Mutating a minibinder against a Cytophagales STAS/SEC14 domain protein

The target was a STAS/SEC14 domain-containing protein from Cytophagales, possibly a single domain of it.

Target sequence: MVTTKVFQEDYCEVTEGSNGIIYARWSGFLKPEQVRKGCSVITEHATKNKITVHLSDHRNLKVLSKEVQEYLAKEWFPEVEKIGMKKIAALIAPDLFAKATVDKVNKDAHVGNLVIRTFESEDECIKWLLS

Starting binder, a 94-residue helical minibinder: SPRALVQEIFRLAVQDEDAELSEKIQEFLLSLYRDIVRDAEDEEDRNFYKDAVYDAMIEVAEEETGEDLSFADSPENRARVYELMDELVEELLQ

Predicted structure:
């Protein structure tokens, strides 16, 4: 698979795959402004290119703050649903802290027509996103 | 010691003086405090990290016990936990 880099910072890499998925790979202890920046890049790129499936890789996150979790659920998920996003796969490590904090936001959920699901395998994410 | 403080912080946060942390979780929490020392640029950053770690400790405890621990998360208890977190951060800066 070939990927095209869209955005690169220490905390977030955004790429577009030749399979039609927009990927975001998050690292570290994310501050709200870093999440807002990475999410804005995803939204803008998906809008311009009519991308409807997203893989969010959380395997290298330490924890997500409550403020970040609320931003994603209450602001960003509704925003990307409006632009036509259909599926978001959250890829998590089987880490107890990550599951306790990340799963709270990324549980199997619906925002309008947008479906959000959590996986522990990148291949399972991709299989579901392209189904 | 830093490890003793991590244990004390957890017990205070969940309001259970008999609570035990596994070595794996204790090391993970200690790594978070080291990240605070390394990455926080000012007091606002430090407070952001402390809030995130506190919330994570409560959620982990709720996950493991199956209990609702919202009673432990009061402004008074959070302030007491934050004082211990500050002690740990100061110790790690040495």
């Amino acid at each position: 698979m070939v990927t095209t880099k869209v955005f690169q910072e220490d905390y977030c890499e955004v790429t577009e795959g030749s399979n039609g998925i927009i990927y975001a790979r998050w690292s570290g202890f994310l501050k709200p402004e870093q999440v807002r920046k990475g999410c804005s890049v995803i939204t803008e790129h998906a809008t311009k290119n009519k991308i409807t499936v997203h893989l969010s890789d959380h395997r290298n996150l330490k924890v997500l703050s409550k403020e970040v979790q609320e931003y994603l659920a209450k602001e960003w998920f509704p925003e990307v649903e409006k632009i036509g996003m259909k599926k978001i796969a959250a890829l998590i490590a089987p880490d107890l802290f990550a599951k306790a904090t990340v799963d709270k936001v990324n549980k199997d959920a619906h925002v309008g027509n947008l479906v959000i699901r959590t996986f522990e395998s990148e291949d399972e994410c991709i299989k579901w996103l392209l189904s | 010691s830093p490890r003793a403080l991590v244990q004390e912080i957890f017990r205070l946060a969940v309001q259970d003086e008999d609570a035990e942390l596994s070595e794996k979780i204790q090391e993970f929490l200690l790594s978070l405090y080291r990240d605070i020392v390394r990455d926080a640029e000012d007091e606002e950053d430090r407070n952001f990290y402390k809030d995130a770690v506190y919330d994570a400790m409560i959620e982990v405890a709720e996950e493991e016990t199956g209990e609702d621990l919202s009673f432990a998360d009061s402004p008074e208890n959070r302030a007491r936990v934050y004082e211990l977190m500050d002690e740990l951060v100061e110790e790690l800066l040495q």

The site centred on two target phenylalanines, Phe29 in a loop and Phe97 in a helix, with Val63 and Leu96 adding hydrophobic surface. Around them lay the target's Lys31, Lys62, Lys66 and Lys104. The binder met this surface with its second and third helices. All structures and binding outcomes here were predicted computationally, not measured. Each round mutated the running best, initially the starting binder, and was compared with it.

1. The first round changed alanine 56 to valine and methionine 57 to leucine, and predicted affinity fell. In helix 3, Ala56 had rested against target Phe97, with Met57 just grazing it. Branched side chains may have crowded that ring, but the mutant could not be placed reliably, and it was dropped.

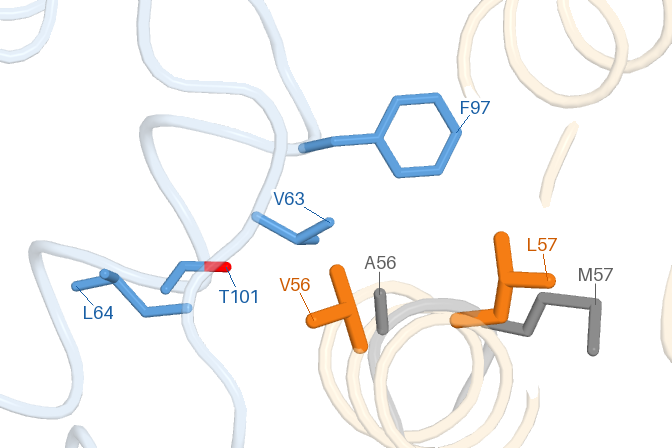
Alanine 56 to valine and methionine 57 to leucine beside target Val63 and Phe97, with old side chains gray, new ones orange and target residues blue. Here and below, any dashes link polar atoms that lie close in one sampled model; a bond that most other predictions lack is treated as absent in the text.

2. With glutamate 41 to tyrosine and glutamate 63 to methionine, predicted affinity held about level. Position 41 stayed clear of the target. Glu63 had only brushed target Ala100, whereas methionine lay against both Leu96 and Ala100. Binder Ile25 meanwhile lost target Phe97, perhaps offsetting that gain. The starting binder remained the running best.

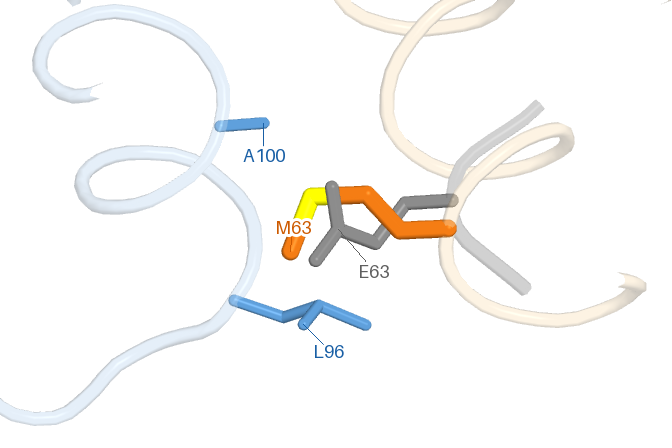
Glutamate 63 to methionine near target Leu96 and Ala100.

3. Aspartate 18 to valine and phenylalanine 28 to aspartate raised predicted affinity sharply. Loop position 18 touched the target in neither form. Phe28, in helix 2, had leaned on target Lys62 and Phe97; aspartate kept Phe97 and hydrogen-bonded to the Leu96 backbone, despite the like charge of nearby Asp95. Binder Phe10 now reached Phe97, and binder Lys24 bonded to the Pro94 backbone and replaced Ile25 and Val60 against Leu96. Trading the ring for a short hydrogen-bond acceptor plausibly reseated the binder, though neither mutation was tested alone. Both were kept.

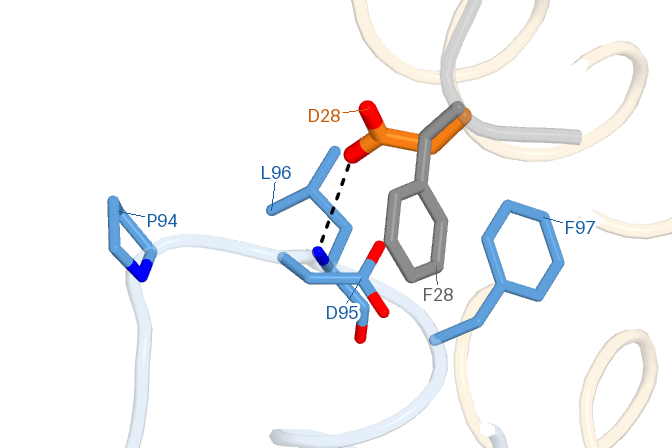
Phenylalanine 28 to aspartate beside target Pro94, Asp95, Leu96 and Phe97, with the old binder laid onto the new pose.

4. Alanine 56 to histidine, glutamate 59 to aspartate and valine 60 to phenylalanine lowered predicted affinity steeply. Locally, helix 3 looked well engaged: His56 added hydrogen bonds to target Thr101 and the Leu64 backbone, and Asp59 formed a salt bridge with Lys104. But Phe60 gave up target Ala100, and the new contacts of binder Phe10 and Lys24 vanished. The added bulk may have levered the binder out of its seat. The set was discarded.

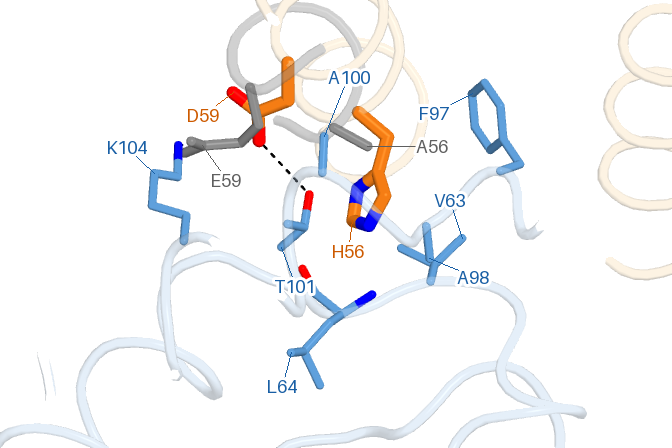
Alanine 56 to histidine and glutamate 59 to aspartate near target Leu64, Phe97, Thr101 and Lys104.

5. After aspartate 35 to serine and aspartate 55 to asparagine, predicted affinity rose. In helix 2, position 35 exchanged a salt bridge with target Lys62 for a hydrogen bond. In helix 3, position 55 stayed against target Lys66 but lost its bond to that backbone, and Ala56 left Phe97. These contacts did not explain the gain. This became the running best.

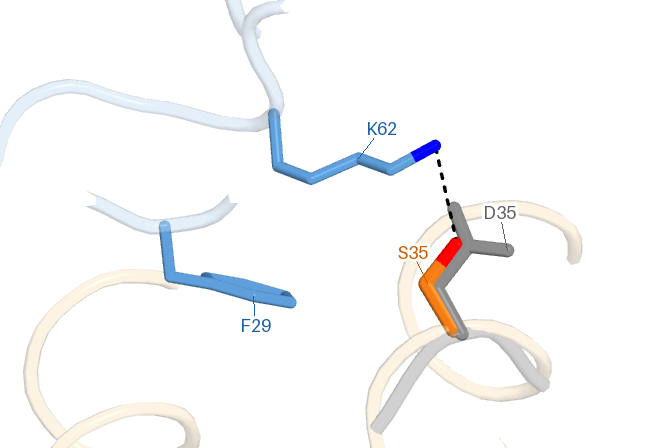
Aspartate 35 to serine beside target Phe29 and Lys62.

6. Leucine 29 to phenylalanine came with leucine 32 to threonine, and predicted affinity fell a long way. Binder position 29 still met target Phe97. Leu32, however, had spanned target Phe29, Lys62, Val63 and Phe97, and threonine reached only Phe29; binder Ser35 also lost Lys62. A short, polar side chain probably underfilled this hydrophobic centre. Neither mutation was kept.

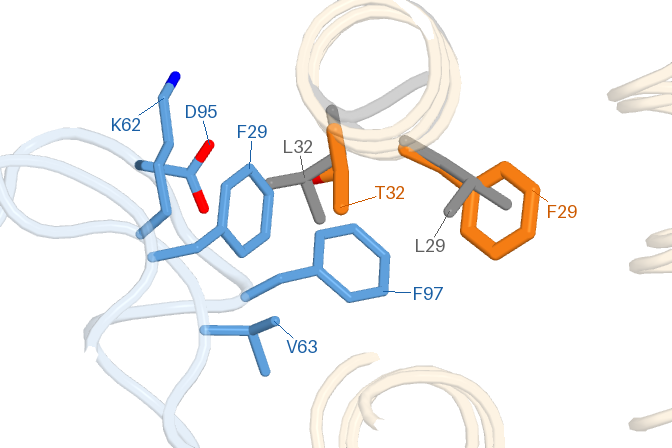
Leucine 32 to threonine and leucine 29 to phenylalanine among target Phe29, Lys62, Val63 and Phe97.

7. Leucine 32 to histidine and isoleucine 36 to methionine reduced predicted affinity. Both helix 2 positions let go of target Phe29, as did binder Ser35, although His32 retained Lys62, Val63 and Phe97. Exposing that ring was a likely cost, and the running best stood.

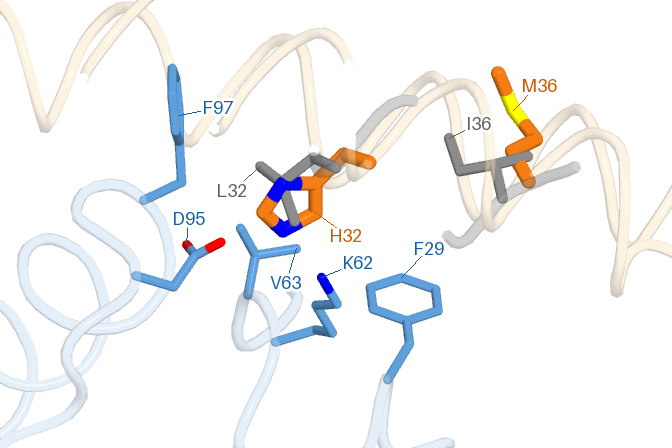
Leucine 32 to histidine and isoleucine 36 to methionine near target Phe29, Val63 and Phe97.

8. Arginine 38 to glutamine and tyrosine 49 to phenylalanine left predicted affinity essentially unchanged. Glutamine removed a positive charge near target Lys62, to no evident benefit. Phe49 covered target Phe29 as tyrosine had, suggesting that the hydroxyl mattered little. The pair was not adopted.

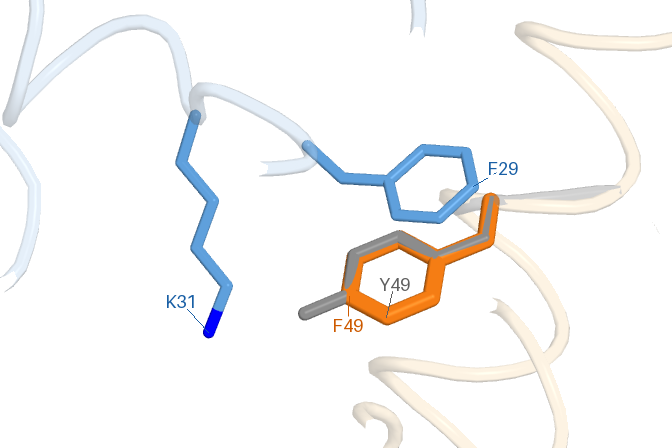
Tyrosine 49 to phenylalanine beside target Phe29 and Lys31.

9. This round combined glutamine 7 to glycine, leucine 21 to proline and aspartate 45 to asparagine, and predicted affinity rose. Positions 7, in helix 1, and 21, in a loop, lay off the interface. In helix 3, Asn45 hydrogen-bonded to target Lys31, whose salt bridge passed from Asp45 to binder Asp39. Binder Phe48 gained target Phe29, and Ser31 took over Lys62 from Ser35. This rearrangement may have helped, but no single mutation could be credited. All three were carried forward.

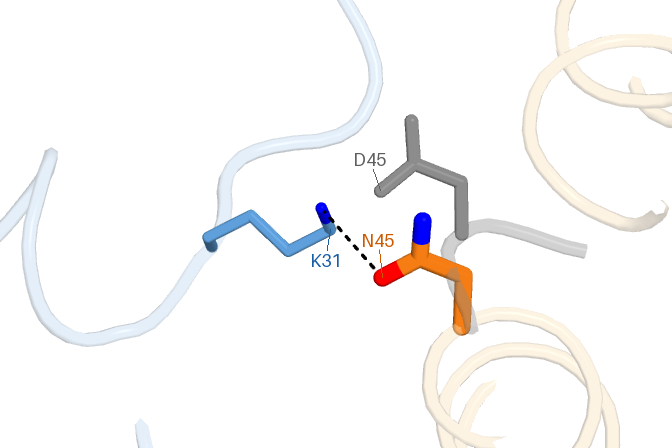
Aspartate 45 to asparagine beside target Lys31.

10. Glutamate 17 to alanine, isoleucine 36 to valine and leucine 84 to glutamate brought a large fall in predicted affinity. Val36 still touched target Phe29, and the other two positions were off the interface. Yet binder Ser31 lost target Lys62, Asp39 lost Lys31, and Ala52 lost Phe29. A charge replacing leucine in helix 4 may have disturbed the binder's fold. The set was rejected.

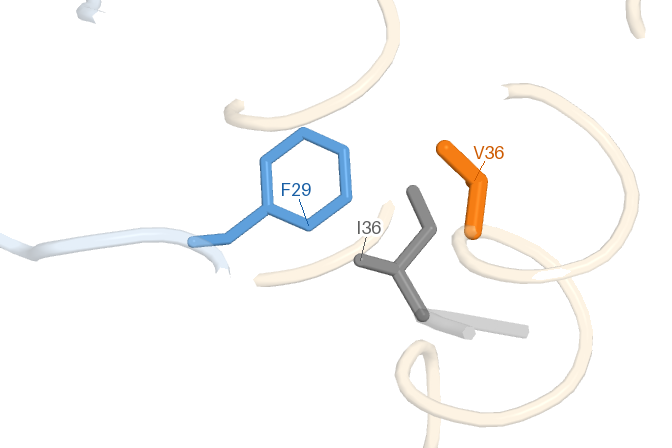
Isoleucine 36 to valine beside target Phe29.

11. With isoleucine 25 to valine, glutamate 27 to serine and aspartate 42 to asparagine, predicted affinity fell heavily. Val25 kept target Phe97 and added Leu96, while positions 27 and 42 made no lasting contact. The losses lay elsewhere, in the Lys62, Lys31 and Phe29 contacts gained in round 9. Stripping two acids may have weakened attraction to this lysine-rich site. The running best was unchanged.

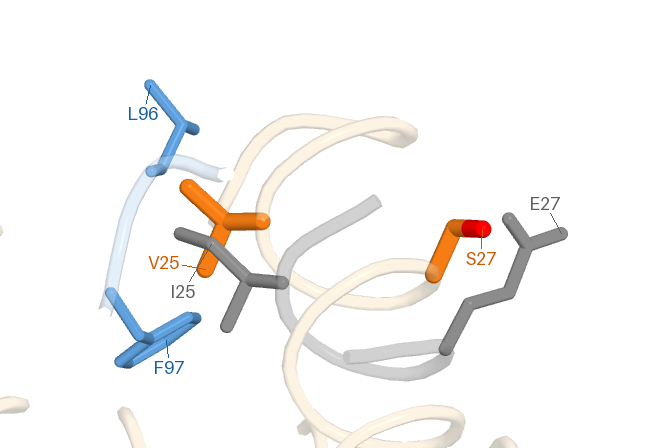
Isoleucine 25 to valine and glutamate 27 to serine, with target Leu96 and Phe97.

12. Leucine 29 to lysine and glutamate 63 to alanine cut predicted affinity severely. Binder Leu29 had sat against target Phe97, and Glu63 by now formed a salt bridge with target Lys99. The mutant had no trustworthy pose and was dropped. Since an uncharged residue at 63 had been tolerated in round 2, albeit on an earlier design, lysine in the hydrophobic centre was the likelier cause.

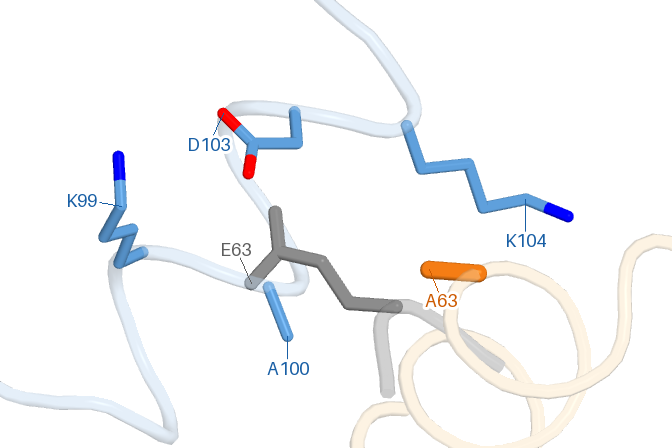
Glutamate 63 to alanine near target Lys99, Ala100, Asp103 and Lys104.

13. Glutamate 17 to alanine and isoleucine 36 to valine returned with glutamate 59 to leucine, and predicted affinity fell. Leu59 lay against target Ala100, Thr101 and Lys104 but forfeited glutamate's salt bridge to Lys66 and hydrogen bond to Gln69. Val36 kept target Phe29. As in round 10, the Ser31 and Asp39 bonds disappeared, so the shared mutations may have contributed. The milder fall hinted that glutamate 84 had been costlier than leucine 59. None was kept.

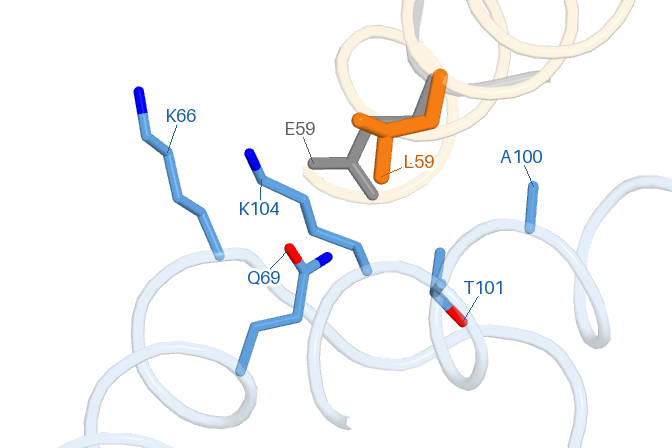
Glutamate 59 to leucine among target Lys66, Gln69, Ala100, Thr101 and Lys104.

14. Isoleucine 25 to glycine, aspartate 28 to methionine and isoleucine 36 to leucine sent predicted affinity far down. The original residues had engaged target Phe97, the Leu96 backbone and Phe29, respectively. Glycine offers no side chain and weakens helices, and methionine cannot replace aspartate's hydrogen bonding. With no dependable model of the complex, these remained guesses, and the mutant was set aside.

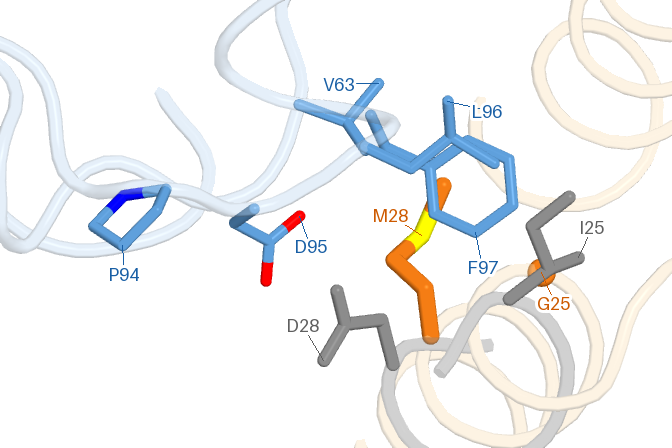
Aspartate 28 to methionine and isoleucine 25 to glycine near target Asp95, Leu96 and Phe97.

15. Aspartate 28 to serine, glutamate 59 to arginine and glutamate 63 to leucine lowered predicted affinity greatly. Ser28 kept target Phe97 but missed the Leu96 backbone, and binder Phe10 and Lys24 disengaged. Arg59 and Leu63 lost the salt bridges to target Lys66 and Lys99. Removing three acids and adding a positive charge probably suited this surface poorly. The running best stayed.

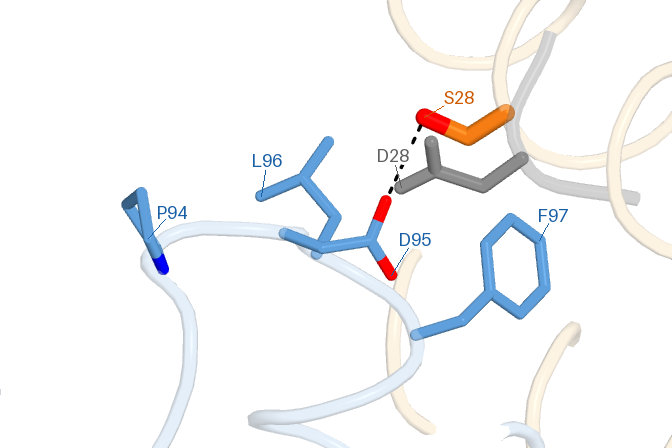
Aspartate 28 to serine beside target Pro94, Asp95, Leu96 and Phe97.

16. Tyrosine 54 to phenylalanine and threonine 65 to serine produced a steep fall in predicted affinity. Neither helix 3 position touched the target before or after, yet binder Ser31 and Asp39 lost target Lys62 and Lys31. The contacts did not reveal why such conservative mutations cost so much. Both were discarded.

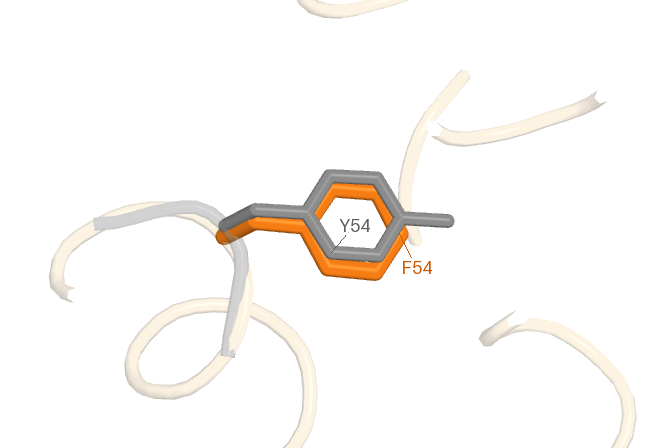
Tyrosine 54 to phenylalanine, with no target residue close enough to be drawn.

The best design overall came from round 9 and carried the mutations of rounds 3, 5 and 9. Its predicted affinity was far above the start's, and its interface was confidently modelled.

Final sequence: SPRALVGEIFRLAVQDEVAEPSEKIQEDLLSLYRSIVRDAEDEENRNFYKDAVYNAMIEVAEEETGEDLSFADSPENRARVYELMDELVEELLQ

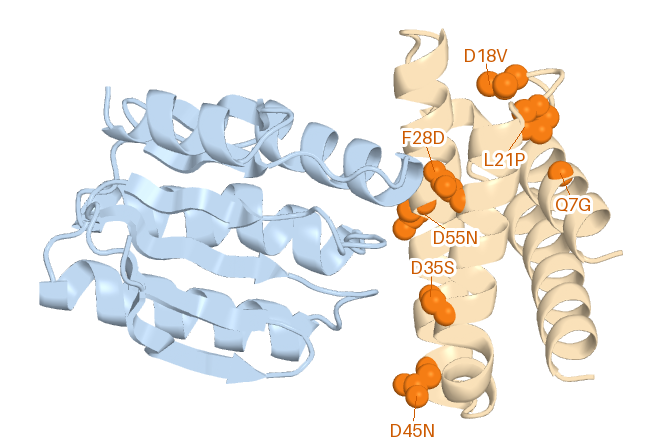
The final complex, with the target pale blue, the binder pale orange and side chains differing from the start as orange spheres.

For this target, the predictions favored hydrophobic cover over both phenylalanines: binder Phe10, Ile25, Leu29, Met57 and Val60 around target Phe97, and binder Leu32, Ile36, Phe48, Ala52, Val53 and an aromatic residue at 49 around target Phe29. Small alanine at 56 fared best. At the rim they favored polar partners, with binder Asp28 and Lys24 bonding to the backbone of target Leu96 and Pro94. Binder Ser31 served target Lys62, Asp39 and Asn45 served Lys31, and Glu59 and Glu63 served Lys66 and Lys99, though not every lysine needed an acid.

Since mutations always came in groups, the warnings were inferences. The predictions disfavored extra bulk at binder positions 56 and 60, polar or charged residues at 29 and 32, and replacing Asp28 or Glu59. Even positions away from the interface could not be assumed safe to change.